Side-chain changes in a nanobody designed against RimM

The target is ribosome maturation factor RimM from Ferrovibrio, possibly a single domain of it.

Target sequence: MSGTLLLGVVIGAQGVRGEVKVKTFTADPESLGDYGPLQDAGATKTYPLKVLRLSKGDVVIARIKGVEDRNAAEAMKGTELYIQRSALPQAGDGEFYFADLVGLTAVMSGRVLGRVTAVHNYGAGDMLEVKTDSGRSAMVPFTDDAVPEVDLAAGRVTVEPAFWLGDPGTEEDRKAEAAERAAEQAGE

Starting nanobody, numbered sequentially like the target: QVQLQESGGGLVQAGGSLRLSCAASEHLGSNYLMGWFRQAPGKEREFVAAIYWGNGITYYADSVKGRFTISRDNAKRTQYLQMSSLKPEDTAVYYCAAIRLGSGGGRRRDSAYWGQGTQVTVSS

Computed backbone of the complex, before any changes:
């Protein structure tokens, strides 16, 4: 039903010339500016935005038209950046926007386990994070074998028990391990 | 298309160690999750351990954490499961798996390749 999708949030200023740090929710962080005009939730303002560079992980450095100094950039902190769904390509068969997966009810062996709270990609492919009612979480590979059914209309996904990989750990721990392993590969 | 060759199973006394190996028939891309699952008689197959092929991040089931270590050697296209402090409850057929992951919200079909399994038996 929602006509808009959240693609990013300004999390602060970068430097003194009006650049902003933006936490992105796009599959490719550097594509944030490629989908057309970003806007507020109500489509009352637009934010012409150009990505300048990747900062770290899913954070980019960007310029927003009219934001020319640090004070203006700091005033942008907390600004949510949306796109109209109609500006996005339709997902192909078997493909899903991350925004449509987050919030789905996770069902295993016919029982509700919890909800999808995030989609992660650590350089090897998409993994769903599912949080149970007890507050525990697990990682599930986003594949046909592990997730045999995605029913957006019913608001649910089905998870195979064998692919419930357990506690996802902290995001910082994963980023540190990924960076360490990437440095080892680069040193080869 | 990917074929997996397991080795290293056998009979071992409780408290002992085994090392399982799983070699892939062809070079794997960075988008693979490699791992081990096991199935005891009368039980469903369960996750044991996994490692991302490209970046080496690991996951372990709670029941094996601290006792088992998964590792990889990309040049040999081989993953290893070092099992230590083995218990009779670890007795199962151990299956090597290679799971090709997708990106951008694509749910990959036909993503998993399985080995034939290797028996691990832990005597008390």
């Amino acid at each position: 039903m929602s006509g808009t999708l959240l693609l990013g949030v300004v999390i602060g200023a970068q430097g003194v010339r009006g650049e902003v740090k933006v936490k992105t929710f796009t599959a490719d962080p550097e594509s944030l500016g490629d989908y057309g005009p970003l806007q507020d939730a109500g489509a009352t303002k637009t934010y012409p935005l150009k990505v300048l560079r990747l900062s770290k992980g899913d954070v980019v450095i960007a310029r927003i038209k009219g934001v020319e100094d640090r004070n203006a950039a700091e005033a942008m902190k907390g600004t949510e950046l949306y796109i109209q769904r109609s500006a996005l390509p339709q997902a192909g068969d078997g493909e899903f926007y991350f925004a449509d997966l987050v919030g789905l009810t996770a069902v295993m062996s016919g029982r509700v386990l919890g909800r999808v709270t995030a989609v992660h990609n650590y350089g090897a492919g998409d993994m769903l994070e599912v949080k149970t009612d007890s507050g525990r979480s697990a990682m599930v590979p986003f594949t046909d074998d592990a997730v045999p059914e995605v029913d957006l209309a019913a608001g649910r996904v089905t998870v195979e028990p064998a692919f419930w990989l357990g506690d996802p750990g902290t995001e910082e721990d994963r980023k540190a391990e990924a960076a360490e392993r990437a440095a080892e590969q680069a040193g080869e | 298309q990917v074929q997996l060759q397991e080795s290293g199973g056998g009979l071992v006394q409780a408290g002992g160690s085994l090392r399982l190996s799983c070699a892939a028939s062809e070079h794997l891309g960075s988008n693979y999750l490699m791992g081990w699952f096991r199935q005891a008689p009368g039980k469903e197959r369960e996750f044991v351990a996994a490692i991302y092929w490209g970046n080496g991040i690991t996951y372990y089931a709670d029941s094996v954490k601290g006792r088992f270590t998964i590792s990889r050697d990309n040049a040999k296209r081989t993953q290893y499961l070092q099992m230590s402090s083995l218990k009779p409850e670890d007795t199962a057929v151990y299956y090597c798996a290679a799971i090709r992951l997708g990106s951008g919200g694509g749910r990959r079909r036909d993503s998993a390749y399985w080995g034939q399994g290797t028996q691990v038996t832990v005597s008390s």

All structures and outcomes described here come from a structural model, and although plausible, they have not been checked by experiment.

1. Y52G/S103R/R109E is a poorer predicted binder than the starting design, which remains the parent. In the parent, Y52 of CDR2 lies against target Y122, A124 and M127, while in CDR3 S103 grazes target N121 and D126, and R109 rests on D144. Glutamate at 109 may be repelled by that aspartate, but the variant has no reliable pose in which to check this.

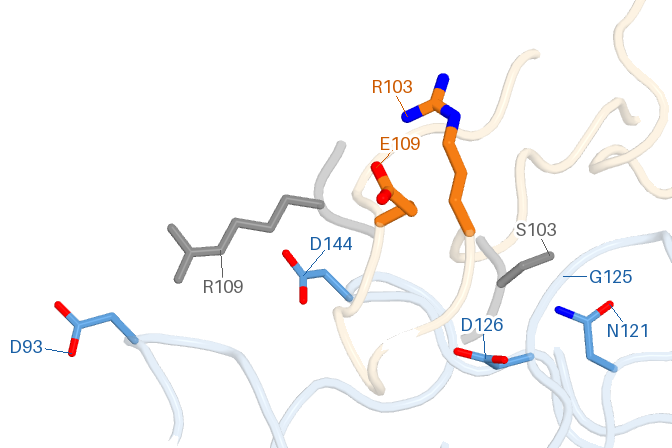
R109E and S103R near target N121, D126 and D144, with old side chains in gray, new ones in orange and target residues in blue. Here and below, any dashes link polar atoms that lie close in one sampled model; the text counts only contacts that most of the models share.

2. With N55D/L101Y/S103H, the modelled interface deteriorates. The parent's N55, in CDR2, hydrogen-bonds to the backbone of target Y122, and its L101, in CDR3, sits against A124, G125 and P141. Rings at 101 and 103 could crowd this surface, although the variant's placement is too uncertain to tell.

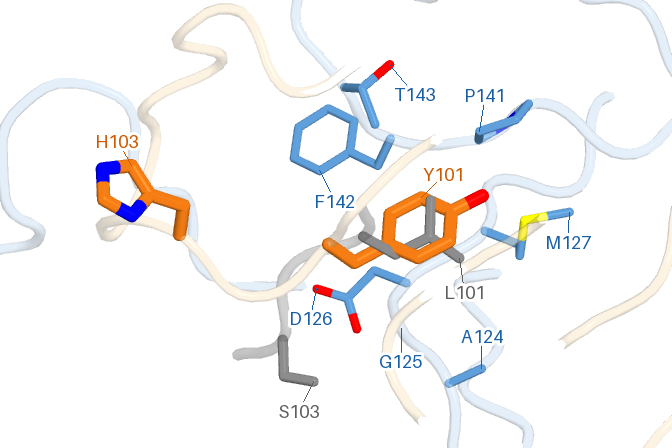
L101Y and S103H overlaid on the parent's pose near target A124, G125, D126 and P141.

3. S103R/G105I/G106T is predicted to be deleterious. The backbone of binder G105 hydrogen-bonds to target F96 and D126, while G106 brushes G94, E95, D126 and F142. Branched side chains restrict conformations open to glycine and may disrupt this close approach. No dependable pose emerges, and S103R could also contribute.

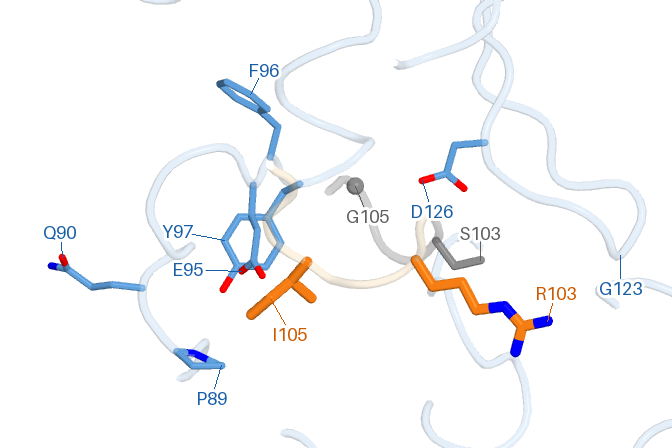
G105I and S103R overlaid on the parent's pose near target E95, F96 and D126.

4. N31R/G102L/R107K also gives a poorer predicted binder, with no settled pose. Binder N31, in CDR1, only skims target A124, and G102 bonds backbone to backbone with D126. R107 lies along target F142, T143, D144, V147 and V150, forming a salt bridge with D144 and hydrogen bonds to the G94 and V147 backbones. Lysine keeps the charge but lacks the broad guanidinium group, one possible reason for the loss.

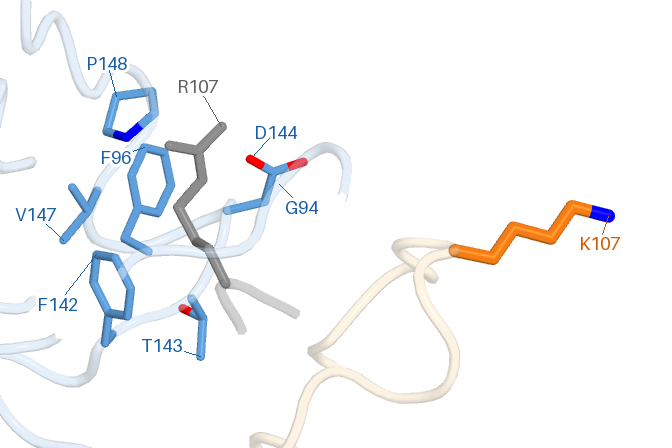
R107K overlaid on the parent's pose near target F142, T143, D144 and V147.

5. Under Y52G/N55D, the modelled interface improves, and this variant becomes the parent. G52 gives up the tyrosine's contacts, while D55 rests against target Y122 and hydrogen-bonds to the backbone of A124 instead of Y122. Binder L33 now reaches target M127, and Y59 reaches L165, suggesting that removing the ring lets neighbouring residues settle closer. Both changes appeared separately in variants 1 and 2, so a change cannot be judged apart from its companions.

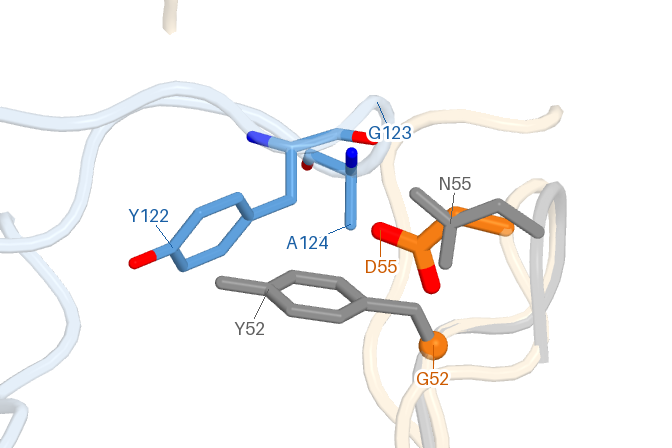
N55D and Y52G beside target Y122, G123 and A124, with the old binder overlaid on the new pose.

6. Y59R/L101E is predicted to be strongly deleterious. The parent's Y59, in CDR2, covers target M127, M139, L165 and P168, and L101 meets A124, G125 and P141. Both changes bring charge to largely nonpolar surfaces, where shedding water is costly. This may explain why the model cannot place the variant convincingly.

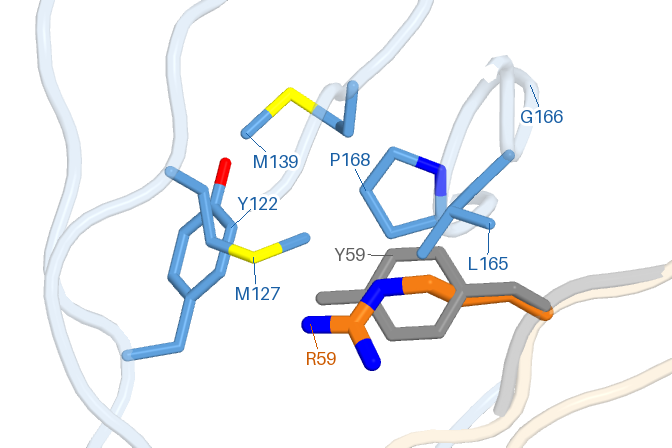
Y59R overlaid on the parent's pose near target M127, M139, L165 and P168.

7. The combination N31W/Y59D/G104K is a much poorer predicted binder and lacks a trustworthy pose. Aspartate at 59, like arginine, probably suits the target's methionine-rich patch badly. The variant also adds bulk at binder N31, beside target A124, and at G104, whose backbone bonds to D126, so the cause remains open.

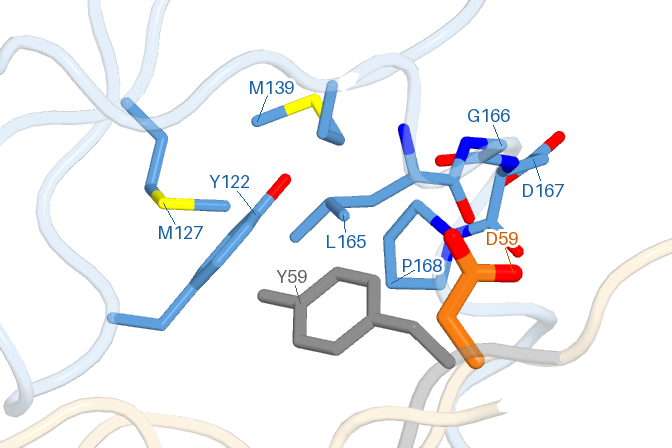
Y59D overlaid on the parent's pose near target M127, M139, L165 and P168.

8. With L33V/G52A/R107K, the modelled interface deteriorates sharply. Valine shortens the CDR1 side chain that reaches target M127 and P141, alanine adds a methyl where G52 has no stable contact, and lysine again replaces the extensively bonded R107. The recurrence of R107K casts suspicion on it, but it is not isolated and no credible pose results.

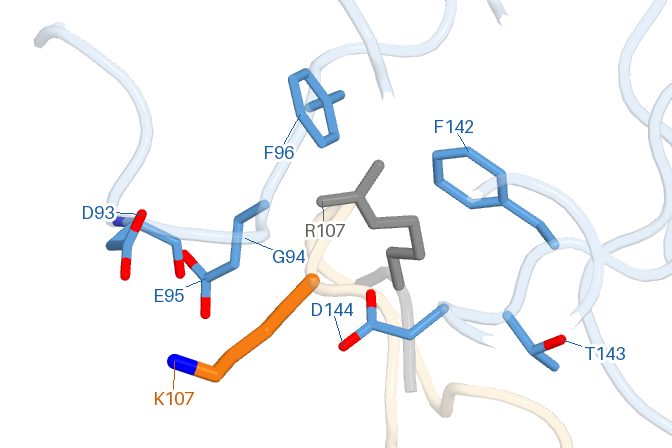
R107K overlaid on the parent's pose near target G94, F142, T143 and D144.

9. L101I/G106K/A112I, all in CDR3, is predicted to be beneficial and is carried forward. I101 keeps the leucine's contacts and adds target D126. K106 lies against target E95, which glycine only brushed; their charges are complementary, though no salt bridge is seen. I112 trades a backbone hydrogen bond to target D145 for side-chain contact with D145 and F163, and binder R108 gains a backbone bond to F142. Fuller packing plausibly underlies the gain.

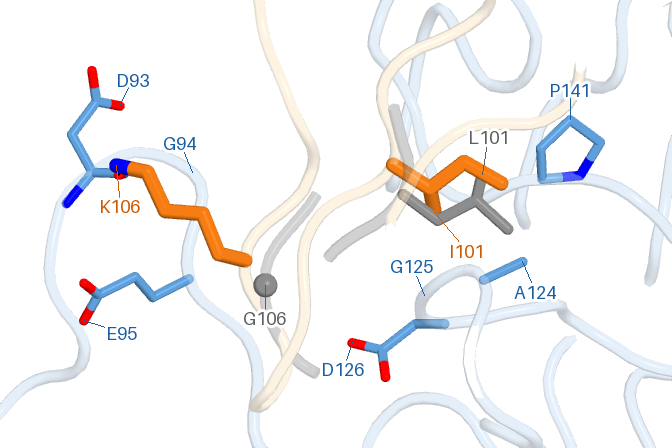
L101I and G106K beside target E95, A124, G125, D126 and P141.

10. D55G/I101T/R107I is a far poorer predicted binder. Glycine removes the side chain that engages target Y122 to A124, and threonine makes position 101 smaller and more polar beside P141. Isoleucine cannot reproduce the reach or side-chain hydrogen bonding of R107. With the pose unresolved, any of these losses could dominate.

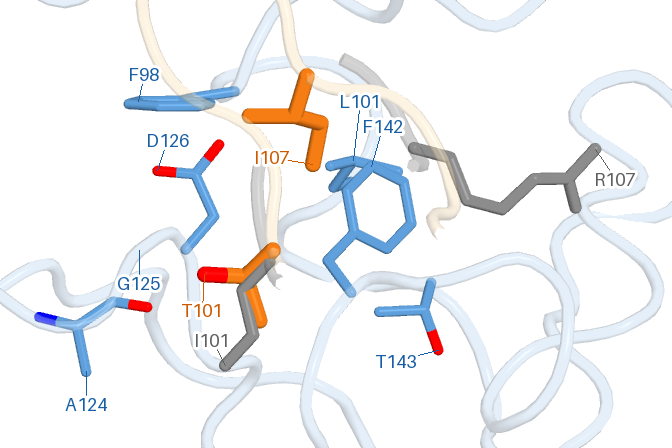
R107I and I101T overlaid on the parent's pose near target G125, D126, F142 and T143.

11. For Y59R/I101D/K106R, the prediction is again strongly deleterious, and the binder's position is poorly defined. K106R preserves the positive charge beside target E95. The likelier causes are the charges at 59 and 101, which echo variant 6 and here place an aspartate near target D126.

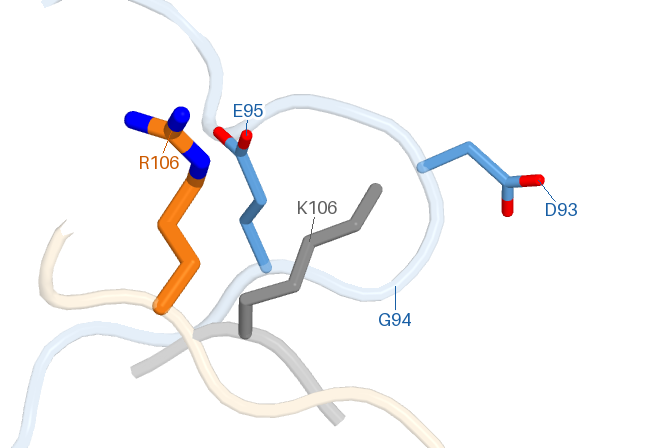
K106R overlaid on the parent's pose near target D93, G94 and E95.

12. L33I/I57V/G102A is predicted to be roughly neutral, and the parent is retained. I33 keeps target M127 and exchanges P141 for A124, while CDR2 position 57 shifts from target Y122 to P168. A102 preserves the backbone bond to D126, and binder S103 gains a hydrogen bond to N121. These conservative changes seem mainly to redistribute contacts.

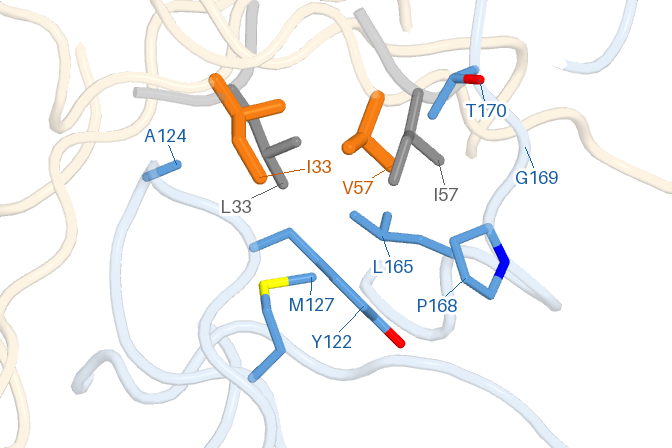
L33I and I57V beside target Y122, A124, M127 and P168.

13. S30L leaves the modelled interface about as good as the parent's and is not kept. Like serine, this CDR1 leucine hardly reaches target G123 and A124. Binder N31 gains contact with A124 and G125, including a hydrogen bond to the G125 backbone, but D55 loses its bond to A124. The effects may cancel.

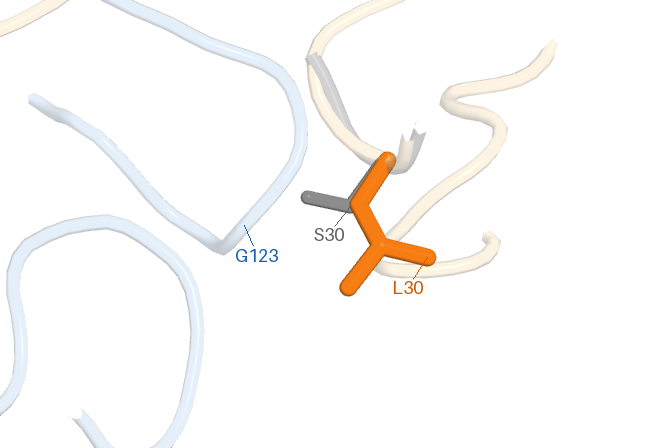
S30L near target G123, with the old binder overlaid on the new pose.

14. Y32T yields a better predicted binder and becomes the parent. Both side chains at this CDR1 position only graze target A124, so the benefit appears indirect. Binder N31 gains the same contacts as in variant 13, this time without costing D55 its bond, although I101 loses contact with A124. The smaller residue may let the loop sit more favorably.

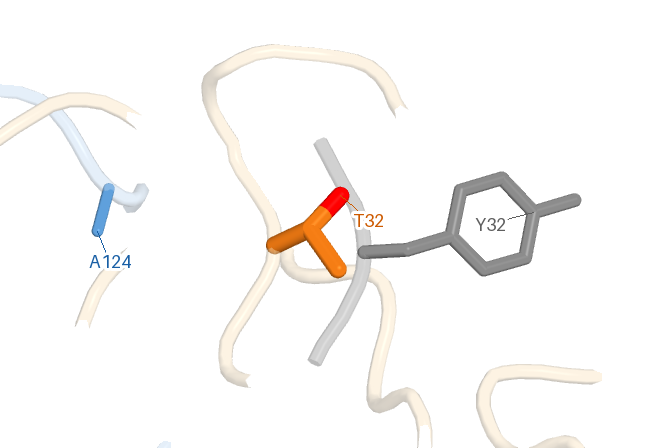
Y32T near target A124.

15. With G56D/G102P/R108G, the modelled interface improves, and the changes are kept. D56, in CDR2, makes no lasting target contact. P102 retains the backbone bond to target D126 and may stiffen CDR3, while G108 retains those to F142 and D144 but loses contact with T143. Binder S103 gains a hydrogen bond to N121. However, binder N31 loses G125, L33 loses M127, and D110 approaches the like-charged D144, so the contacts do not clearly explain the gain.

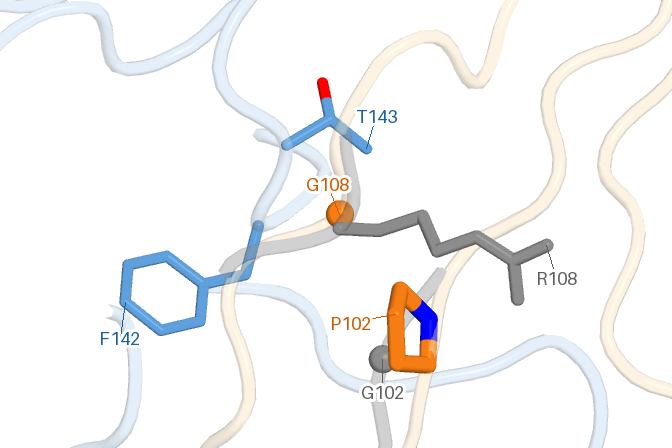
R108G and G102P, with target F142 and T143.

The best design overall is variant 15, carrying Y32T/Y52G/N55D/G56D/L101I/G102P/G106K/R108G/A112I. It is a far better predicted binder than the starting design, although confidence in its interface is only moderate.

Final sequence: QVQLQESGGGLVQAGGSLRLSCAASEHLGSNTLMGWFRQAPGKEREFVAAIGWGDDITYYADSVKGRFTISRDNAKRTQYLQMSSLKPEDTAVYYCAAIRIPSGGKRGRDSIYWGQGTQVTVSS

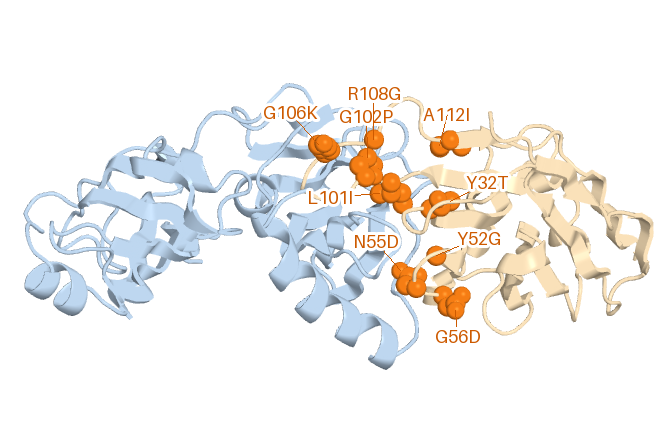
The final complex, with the target in pale blue, the binder in pale orange and side chains that differ from the start as orange spheres.

Against RimM, the predictions favor a CDR3 whose backbone bonds to target G94, F96, D126, F142 and D144, with arginine at binder position 107 lying along F142 to V150. The best design keeps glycine at 104 and 105 and serine at 103, where larger residues appear only in poorer variants. Proline is accommodated at 102, glycine at 108, and lysine at 106 beside target E95.

The favored nonpolar contacts use an aliphatic residue at binder position 101 against target P141, tyrosine at 59 across M127, M139, L165 and P168, and isoleucines at 99 and 112 against F163. Framework F37 and F47 cover target A162, F163 and L165, and framework D62 pairs with R136, though these were never varied. Near target Y122 to A124, the model favors glycine at 52 together with aspartate at 55, and threonine over tyrosine at 32. It argues against charge at 59 or 101 and against replacing R107, with the caution that these changes were only tested alongside others.